The target is a DUF4292 domain-containing protein, possibly a single domain of it. Its binding site is a broad surface of strands and loops, mixing aromatic and aliphatic side chains with charged ones.

Target sequence: MFFLFALFLADFERYVKVDGEENLTKGEIYYISPFHFYLNVKEPLRQVFFERGDTLIIYYPLHKKAFKFHLLNPFSLPLLAEVKPVNITLLRLGMRILRKETNGERNRFIWTSSAGEYVEIEEEKGHIVYFKYLHKKTGLKTEINFSKFIKIENSWIPTEITATGSGRGKRVRQKWLFYNVRTDIAIPDSIKNFKIPQGIPVEVGEL

The starting design is a 74-residue minibinder with two helices: MSKKKEKEKLWKKVKEIYKEIFKEFSEFFDEIEEDRNDDDDDADYLFYIIIALFAPFFGILMTKVDKYILRVLE

Backbone model:
């Protein structure tokens, strides 16, 4: 129905800072599509996050415990910086460009909505390098920087992503680093259609 | 003797932490949707709103749950 999202496999490191504490996780990711991913966290705690559509499985292999959640609001990871899908999404949200500024190699776009939403996008050489969302009524703000791009087929994939968010008295900063990035690989069925191993106690729920 | 019951209690707490974090996320989401017109179903519409809102909450989710499990179940 619309944009080709890059499928990729990578090793990752993720740094999170919240409430003055820094945390590092390491693992691998199979990013199949925005709502279909398999995240294998290896450090500090072995766990698998698998989302497909509105289903999220969280599996703890060393503890032999799993959760199977129905998602009322499916989510994606902030891993792709492609201009066209973002523009179409903003248009579907009823947003309009308020301002365009060009400074050398960068184009900066300000989008706004009648609901007091503001989005700032900077693009360089056909991909997004900076994204900002502000919801004026609540003060919710998110900023994402994308850098260290690699080109794979028809897609630019950022290998460094820094995201910060604030709202309701909370502030979070996270940074993703991807390495050993591969595309155009056969995804094992055990990953693509991941299922909780037989005999594992499963808690079901809704999120 | 109740090592099994202790672990079940701890995993129920893990489930509640996930629920609490996602409930807070859902409340933000509902506030944003309240301000918008009713339109067609838009999975793509939610894609970048979710990215904009979820990036910080996903970090909280992973950190908060991991710390609880490591502190209590290890």
């Amino acid at each position: 129905m619309f944009f080709l999202f890059a499928l990729f496999l990578a090793d990752f490191e993720r740094y999170v800072k919240v409430d003055g504490e820094e945390n590092l996780t390491k693992g691998e990711i199979y990013y199949i599509s925005p709502f279909h991913f398999y995240l294998n966290v290896k450090e500090p705690l072995r766990q698998v996050f698998f989302e497909r559509g509105d289903t999220l499985i969280i599996y703890y292999p060393l503890h032999k415990k799993a959760f199977k959640f129905h998602l009322l609001n499916p989510f994606s990871l902030p891993l792709l910086a492609e201009v066209k899908p973002v523009n179409i999404t903003l248009l579907r949200l009823g947003m309009r460009i308020l301002r365009k500024e060009t400074n050398g190699e960068r184009n900066r776009f300000i989008w706004t909505s009648s609901a007091g939403e503001y989005v700032e996008i900077e693009e360089e050489k056909g991909h997004i390098v900076y994204f900002k969302y502000l919801h004026k009524k609540t003060g919710l703000k998110t900023e994402i920087n994308f850098s260290k791009f690699i080109k794979i087929e028809n897609s630019w994939i950022p290998t460094e992503i820094t995201a910060t968010g604030s709202g309701r008295g909370k502030r979070v900063r996270q940074k993703w680093l991807f390495y050993n990035v591969r595309t155009d690989i056969a995804i094992p069925d055990s990953i693509k259609n991941f299922k909780i191993p037989q005999g594992i106690p499963v808690e079901v729920g809704e999120l | 003797m109740s090592k099994k019951k202790e672990k079940e209690k701890l995993w129920k707490k893990v489930k509640e932490i996930y629920k609490e974090i996602f409930k807070e996320f859902s409340e933000f989401f509902d506030e944003i949707e309240e301000d918008r017109n009713d339109d067609d179903d838009d999975a793509d519409y939610l894609f970048y709103i979710i990215i904009a809102l979820f990036a910080p909450f996903f970090g909280i989710l992973m950190t908060k749950v991991d710390k609880y499990i490591l502190r209590v179940l290890e």

No design here has been made or tested, and all structures and outcomes are computed. Changed residues always belong to the binder, and the partners they touch belong to the target. The starting design is the first lead.

## Trial 1

Tryptophan 11, in the first helix, changes to methionine. The tryptophan rests against the target's Tyr60, His63, Lys65 and Phe67. In the prediction, the change appears to impair binding severely. No reliable bound arrangement emerges, perhaps because a flexible chain cannot replace a flat ring on this aromatic patch. The lead stays.

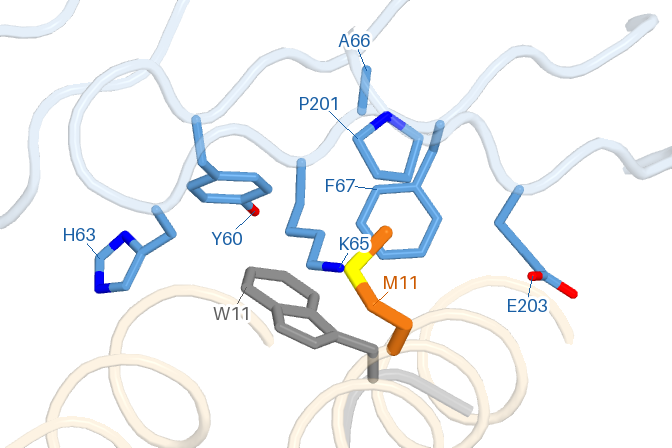
Tryptophan 11 to methionine near Tyr60, His63, Lys65 and Phe67, with the old side chain gray, the new one orange and target residues blue. Only one of the repeated predictions is pictured each time, with dashes for its possible hydrogen bonds; a bond that most other predictions lack is treated as absent in the text.

## Trial 2

Aspartate 44 and aspartate 66, in the second helix, both change to alanine. Asp44 forms a salt bridge with Arg92, while Asp66 only grazes Thr25, Leu45 and Gln47. The pair leaves predicted binding about as it is. Ala44 has no stable partner and Ala66 lies against Leu45, so the salt bridge may be dispensable or offset by new packing. Neither is kept.

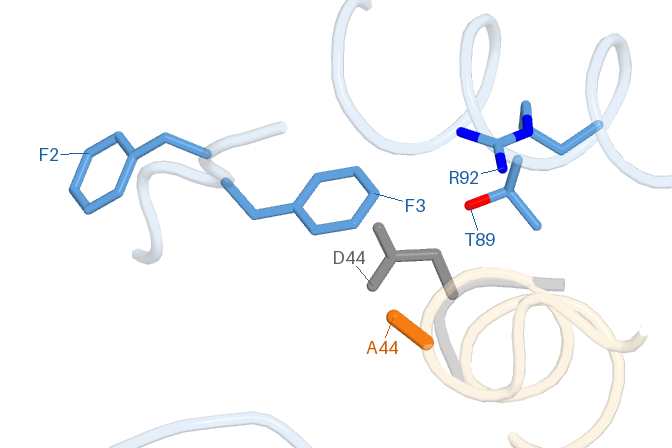
Aspartate 44 to alanine, with the target's Phe2, Phe3, Thr89 and Arg92.

## Trial 3

Tyrosine 48 changes to threonine and glycine 59 to phenylalanine, both in the second helix. Tyr48 contacts Val86 and Thr89; Gly59 skims Val16, Val172 and Gln174. Relative to the current lead, this is predicted to be a poorer binder. Thr48 meets Phe35, and Phe59 presses on Arg14, Leu77, Gln174 and Trp176. The binder shifts, possibly to accommodate a ring where there was no side chain, though losing the tyrosine could also matter. Both are dropped.

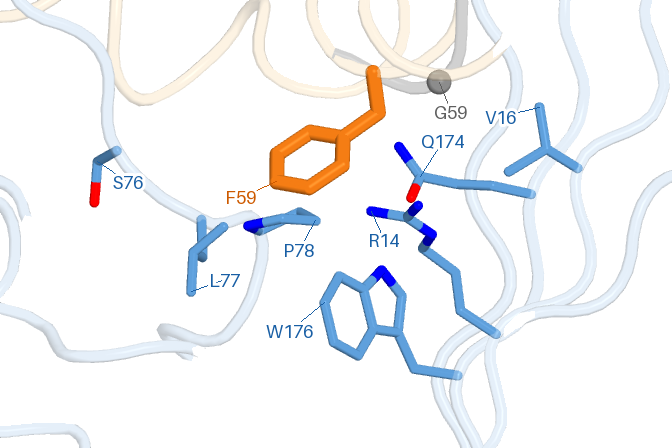
Glycine 59 to phenylalanine, with the target's Arg14, Leu77, Gln174 and Trp176.

## Trial 4

Tyrosine 18 changes to lysine and phenylalanine 28 to methionine, both in the first helix. Tyr18 lies on Ile58 and Phe69 and hydrogen-bonds to Tyr60; Phe28 leans on Arg168. Predicted affinity falls sharply. The model finds no dependable placement for the binder. A charge on a nonpolar patch is a plausible cause, but two rings go at once. Neither change is kept.

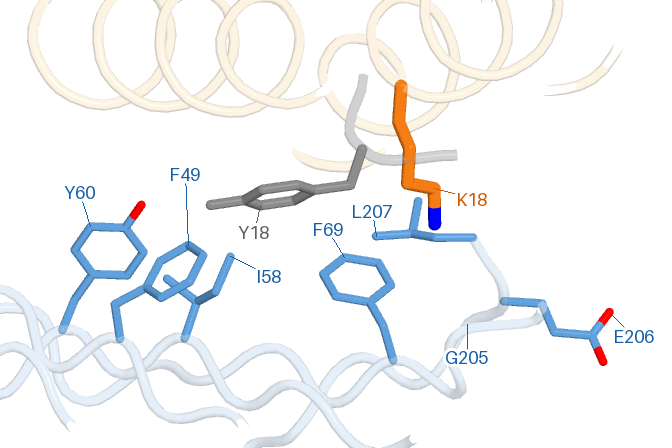
Tyrosine 18 to lysine, with the target's Ile58, Tyr60 and Phe69.

## Trial 5

Tryptophan 11 changes to phenylalanine, and proline 56, in the second helix, to leucine. Trp11 covers the Tyr60–Phe67 patch, and Pro56 touches Gly165 and Val172. This variant may well bind more tightly than the current lead, by prediction. Phe11 keeps the tryptophan's partners, while Leu56 adds Ser166 and Lys170. A smaller ring seems sufficient, and leucine may offer more surface and a more regular helix, but their contributions cannot be separated. Both carry forward.

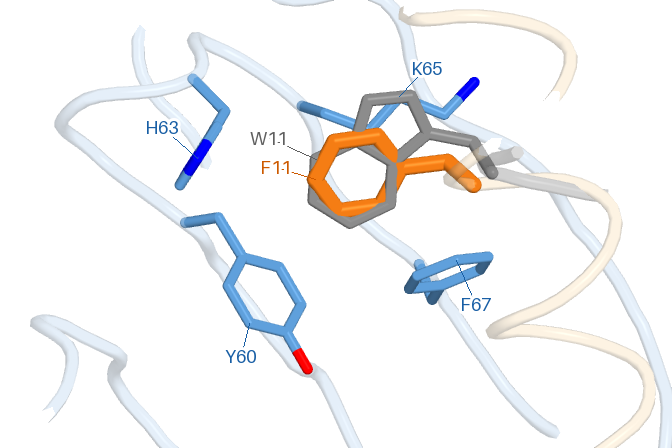
Tryptophan 11 to phenylalanine, with the target's Tyr60, His63, Lys65 and Phe67.

## Trial 6

Lysine 15 changes to arginine and phenylalanine 54 to leucine. Lys15, in the first helix, lies along Phe67 and Phe69, pairs with Glu203 and hydrogen-bonds to the Val204 backbone. Phe54, in the second, nestles among Leu77, Pro78, Ala163, Gln174 and Trp176. Together the changes appear to impair modelled binding greatly. Arg15 retains only Phe67, and Leu54 hardly reaches the target. Leucine may underfill the pocket, and arginine may fit poorly despite its matching charge. Both are dropped.

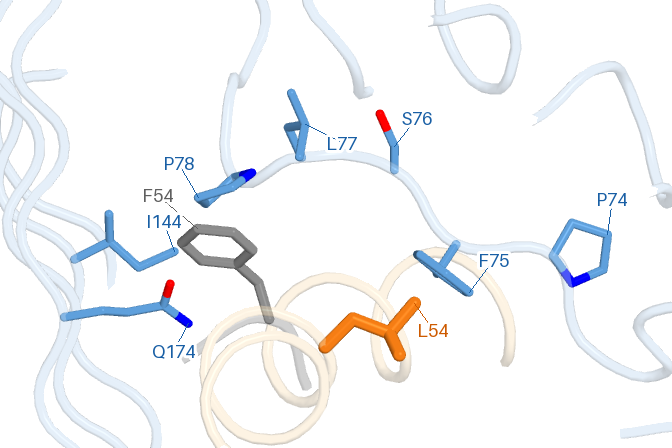
Phenylalanine 54 to leucine, with the target's Ser76, Leu77, Pro78 and Gln174.

## Trial 7

Lysine 67 changes to threonine and isoleucine 69 to phenylalanine, late in the second helix. Lys67 pairs with Glu21, and Ile69 contacts Leu45 and Tyr60. These changes leave predicted binding essentially as is. Thr67 only brushes Glu21 and Asn23, while Phe69 adds His63, so a loss and a gain may cancel. The lead stays.

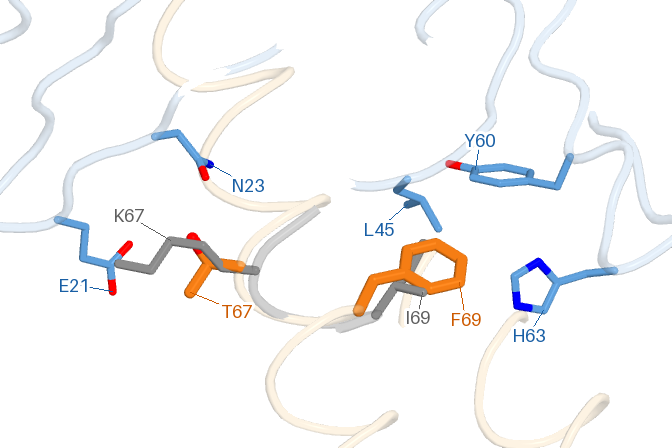
Isoleucine 69 to phenylalanine and lysine 67 to threonine, with the target's Glu21, Asn23, Leu45, Tyr60 and His63.

## Trial 8

Phenylalanine 25, in the first helix, changes to tyrosine. Its ring sits against Asn73 and Phe75 in a target loop. Relative to the current lead, the change makes a better predicted binder. Tyr25 rests on Pro74 and Phe75 and hydrogen-bonds to the Pro74 backbone. The added hydroxyl probably secures the loop while the ring preserves nonpolar contact. This single change carries forward.

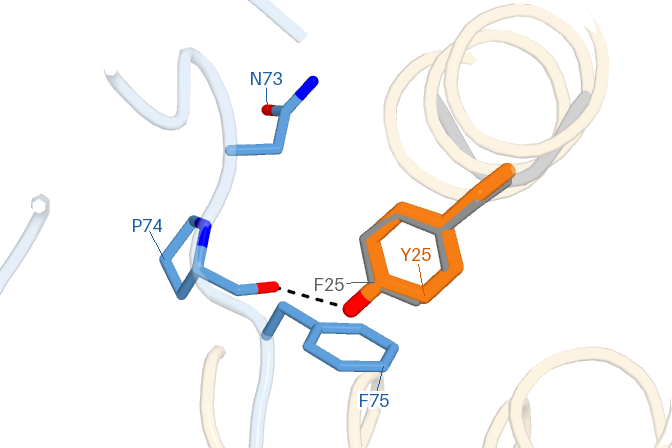
Phenylalanine 25 to tyrosine, with the target's Asn73, Pro74 and Phe75.

## Trial 9

Phenylalanine 11 changes to leucine and valine 14 to tryptophan, a helical turn apart. Phe11 covers Tyr60, His63, Lys65 and Phe67; Val14 touches Phe67. Predicted affinity goes down steeply. Leu11 keeps only Lys65, and Trp14 takes over the whole patch. As with methionine, position 11 seems to need its own ring, although the bulky tryptophan could also interfere. Neither is kept.

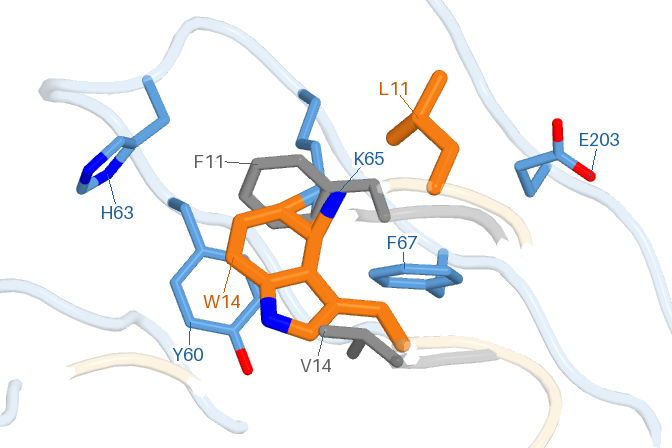
Phenylalanine 11 to leucine and valine 14 to tryptophan, with the target's Tyr60, His63, Lys65 and Phe67.

## Trial 10

Tyrosine 18 changes to glutamate and glutamate 27 to aspartate, both in the first helix. Tyr18 contacts Ile58, Phe67 and Phe69 and hydrogen-bonds to Tyr60; Glu27 pairs with Arg168. The prediction is that this variant may well bind far less tightly than the current lead. The shorter Asp27 loses its salt bridge. Glu18 keeps the tyrosine's partners, so contacts alone explain little there; burying a charge is probably costly, as suspected for lysine. Both are dropped.

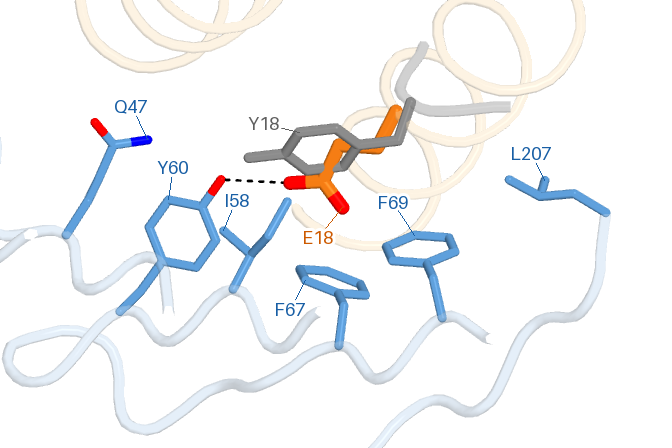
Tyrosine 18 to glutamate, with the target's Ile58, Tyr60, Phe67 and Phe69.

## Trial 11

Aspartate 40, in the connecting loop, changes to phenylalanine, and alanine 52, in the second helix, to serine. Asp40 skirts Arg92, Leu93 and Gly94; Ala52 touches Tyr133 and hydrogen-bonds through its backbone to Thr142. The changes appear to have no real effect on predicted binding. Phe40 finds no lasting partner, and Ser52 keeps both interactions, probably because it is also small. The lead stays.

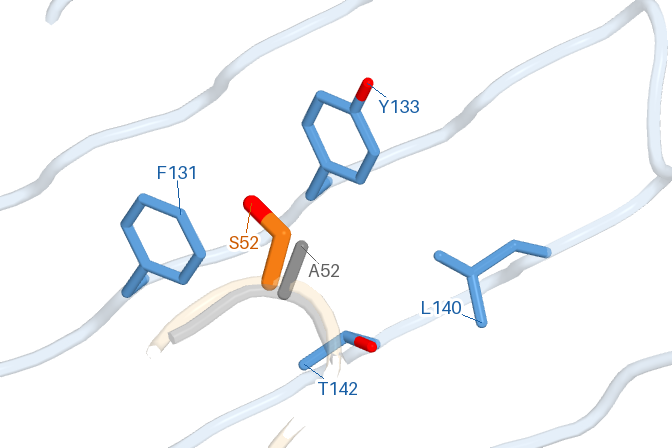
Alanine 52 to serine, with the target's Phe131, Tyr133, Leu140 and Thr142.

## Trial 12

Isoleucine 51 changes to tyrosine and methionine 62 to tryptophan, both in the second helix. Ile51 contacts Phe3, Pro78 and Phe131; Met62 contacts Arg14, Leu39 and Phe49. The substitutions leave computed binding much as it is. Tyr51 reaches Ile144 and Phe146 and hydrogen-bonds to the Leu80 backbone, while Trp62 spreads to Val41 and Trp176, among others, and hydrogen-bonds to Gln47. The wider contact brings no advantage, perhaps because interactions elsewhere loosen. Neither is kept.

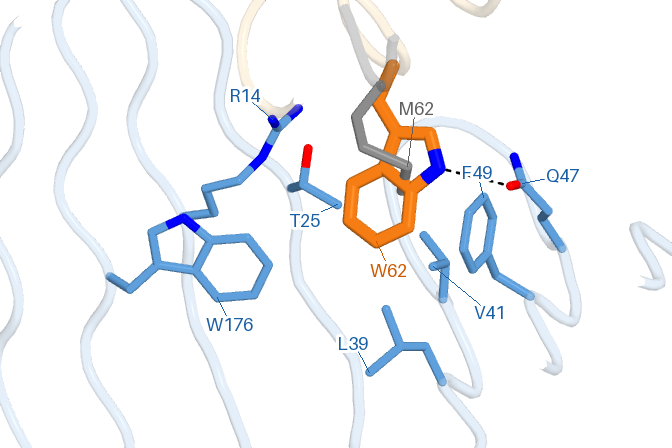
Methionine 62 to tryptophan, with the target's Arg14, Leu39, Val41, Gln47, Phe49 and Trp176.

## Trial 13

Serine 26, in the first helix, changes to asparagine, and lysine 67 to glutamine. Ser26 hydrogen-bonds to Asn73, and Lys67 pairs with Glu21. Relative to the current lead, the result is a better binder in the model. Asn26 keeps its bond, the binder's Asp30 gains one to Asn73, and Gln67 hydrogen-bonds to both Glu21 and Asn23. Amides can donate and accept hydrogen bonds, which may suit these polar spots, though neither change is isolated. Both carry forward.

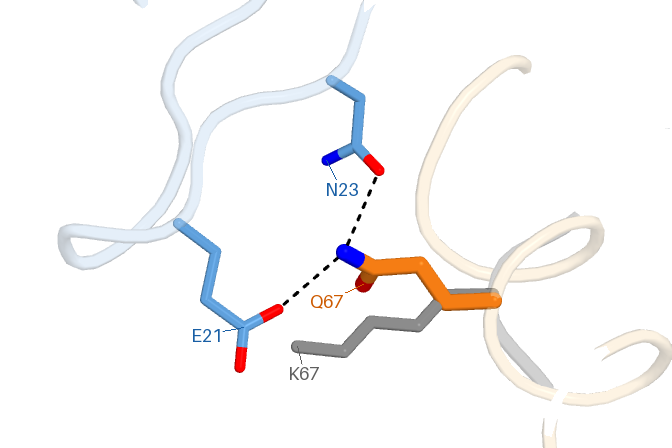
Lysine 67 to glutamine, with the target's Glu21 and Asn23.

## Trial 14

Lysine 19 changes to proline and glutamate 33 to glutamine, both in the first helix. Lys19 lightly touches Glu206 and Leu207, and Glu33 grazes Asn73. Predicted affinity goes down. Pro19 meets Leu207 and Gln33 has no steady partner, while the binder's Lys15 loses Phe69 and Val204. Proline lacks a backbone NH and may distort the helix there. Both are dropped.

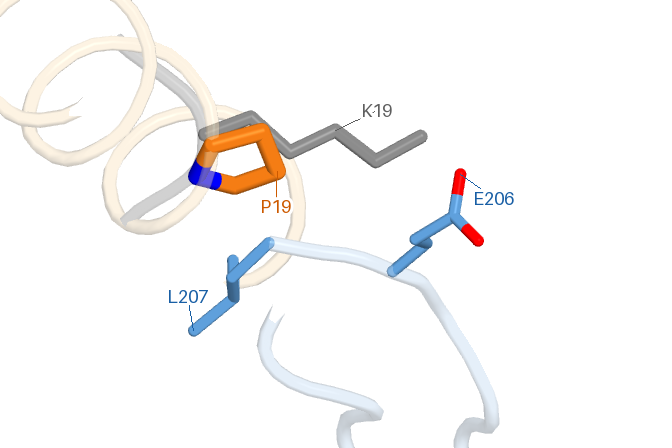
Lysine 19 to proline, with the target's Glu206 and Leu207.

## Trial 15

Phenylalanine 54 changes to tryptophan. The phenylalanine sits among Leu77, Pro78, Ala163 and Trp176, its backbone hydrogen-bonded to Gln174. Taken alone, this variant is predicted to bind about as tightly as the current lead. Trp54 also reaches Ile144 and Ile161 but loses the backbone bond. The pocket seems to accept either ring without rewarding extra size. The lead stays.

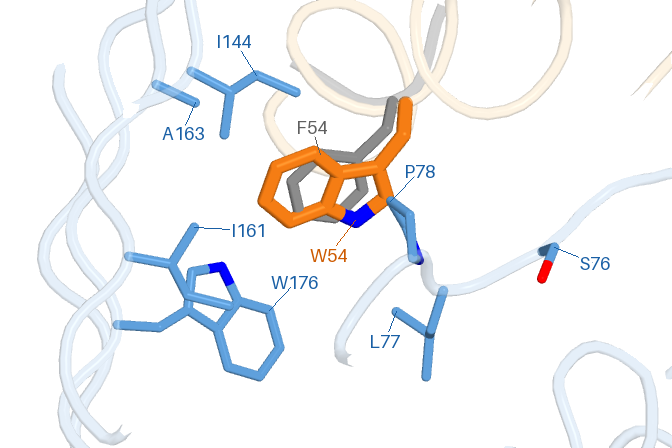
Phenylalanine 54 to tryptophan, with the target's Leu77, Pro78, Ile144, Ile161, Ala163 and Trp176.

## Trial 16

Arginine 36, in the loop, changes to lysine, and leucine 73, ending the second helix, to histidine. Arg36 pairs with Glu117 and hydrogen-bonds to the Leu93 and Gly94 backbone; Leu73 touches His63. The changes appear to have little effect on predicted binding. Lys36 keeps the salt bridge but not the backbone bonds, and His73 makes no consistent contact. The lost interactions are probably peripheral. Neither is kept.

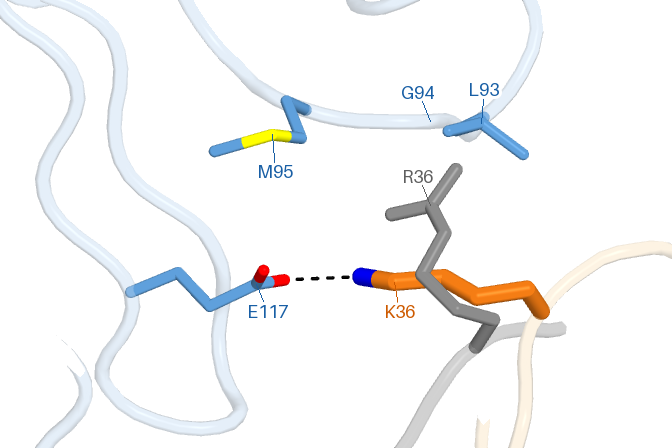
Arginine 36 to lysine, with the target's Leu93, Gly94, Met95 and Glu117.

## The resulting design

The best design comes from trial 13 and carries Phe11, Tyr25, Asn26, Leu56 and Gln67. It is predicted to bind far better than the start, with a confidently modelled interface.

Final sequence: MSKKKEKEKLFKKVKEIYKEIFKEYNEFFDEIEEDRNDDDDDADYLFYIIIALFALFFGILMTKVDQYILRVLE

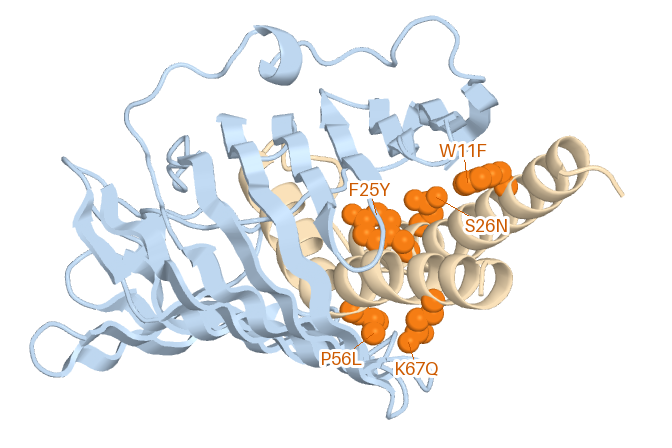
The final complex, with the target pale blue, the binder pale orange and side chains that differ from the start as orange spheres.

## What this target wants

The predictions favor aromatic side chains at four binder positions: phenylalanine or tryptophan at 11 against the Tyr60–Phe67 patch, tyrosine at 18 over Ile58 and Phe69, tyrosine at 25 bonding to the Pro74 backbone, and phenylalanine or tryptophan at 54 beside Trp176. They also favor leucine at 56, lysine at 15 and amides at 26 and 67, though these are only examined in paired changes.

They argue against losing the ring at 11 and, less certainly, against leucine at 54, charge at 18, proline at 19 and bulk at 59. Larger side chains at 51 and 62 bring no predicted gain together, so a well-placed ring or hydrogen bond seems to matter more than added contact.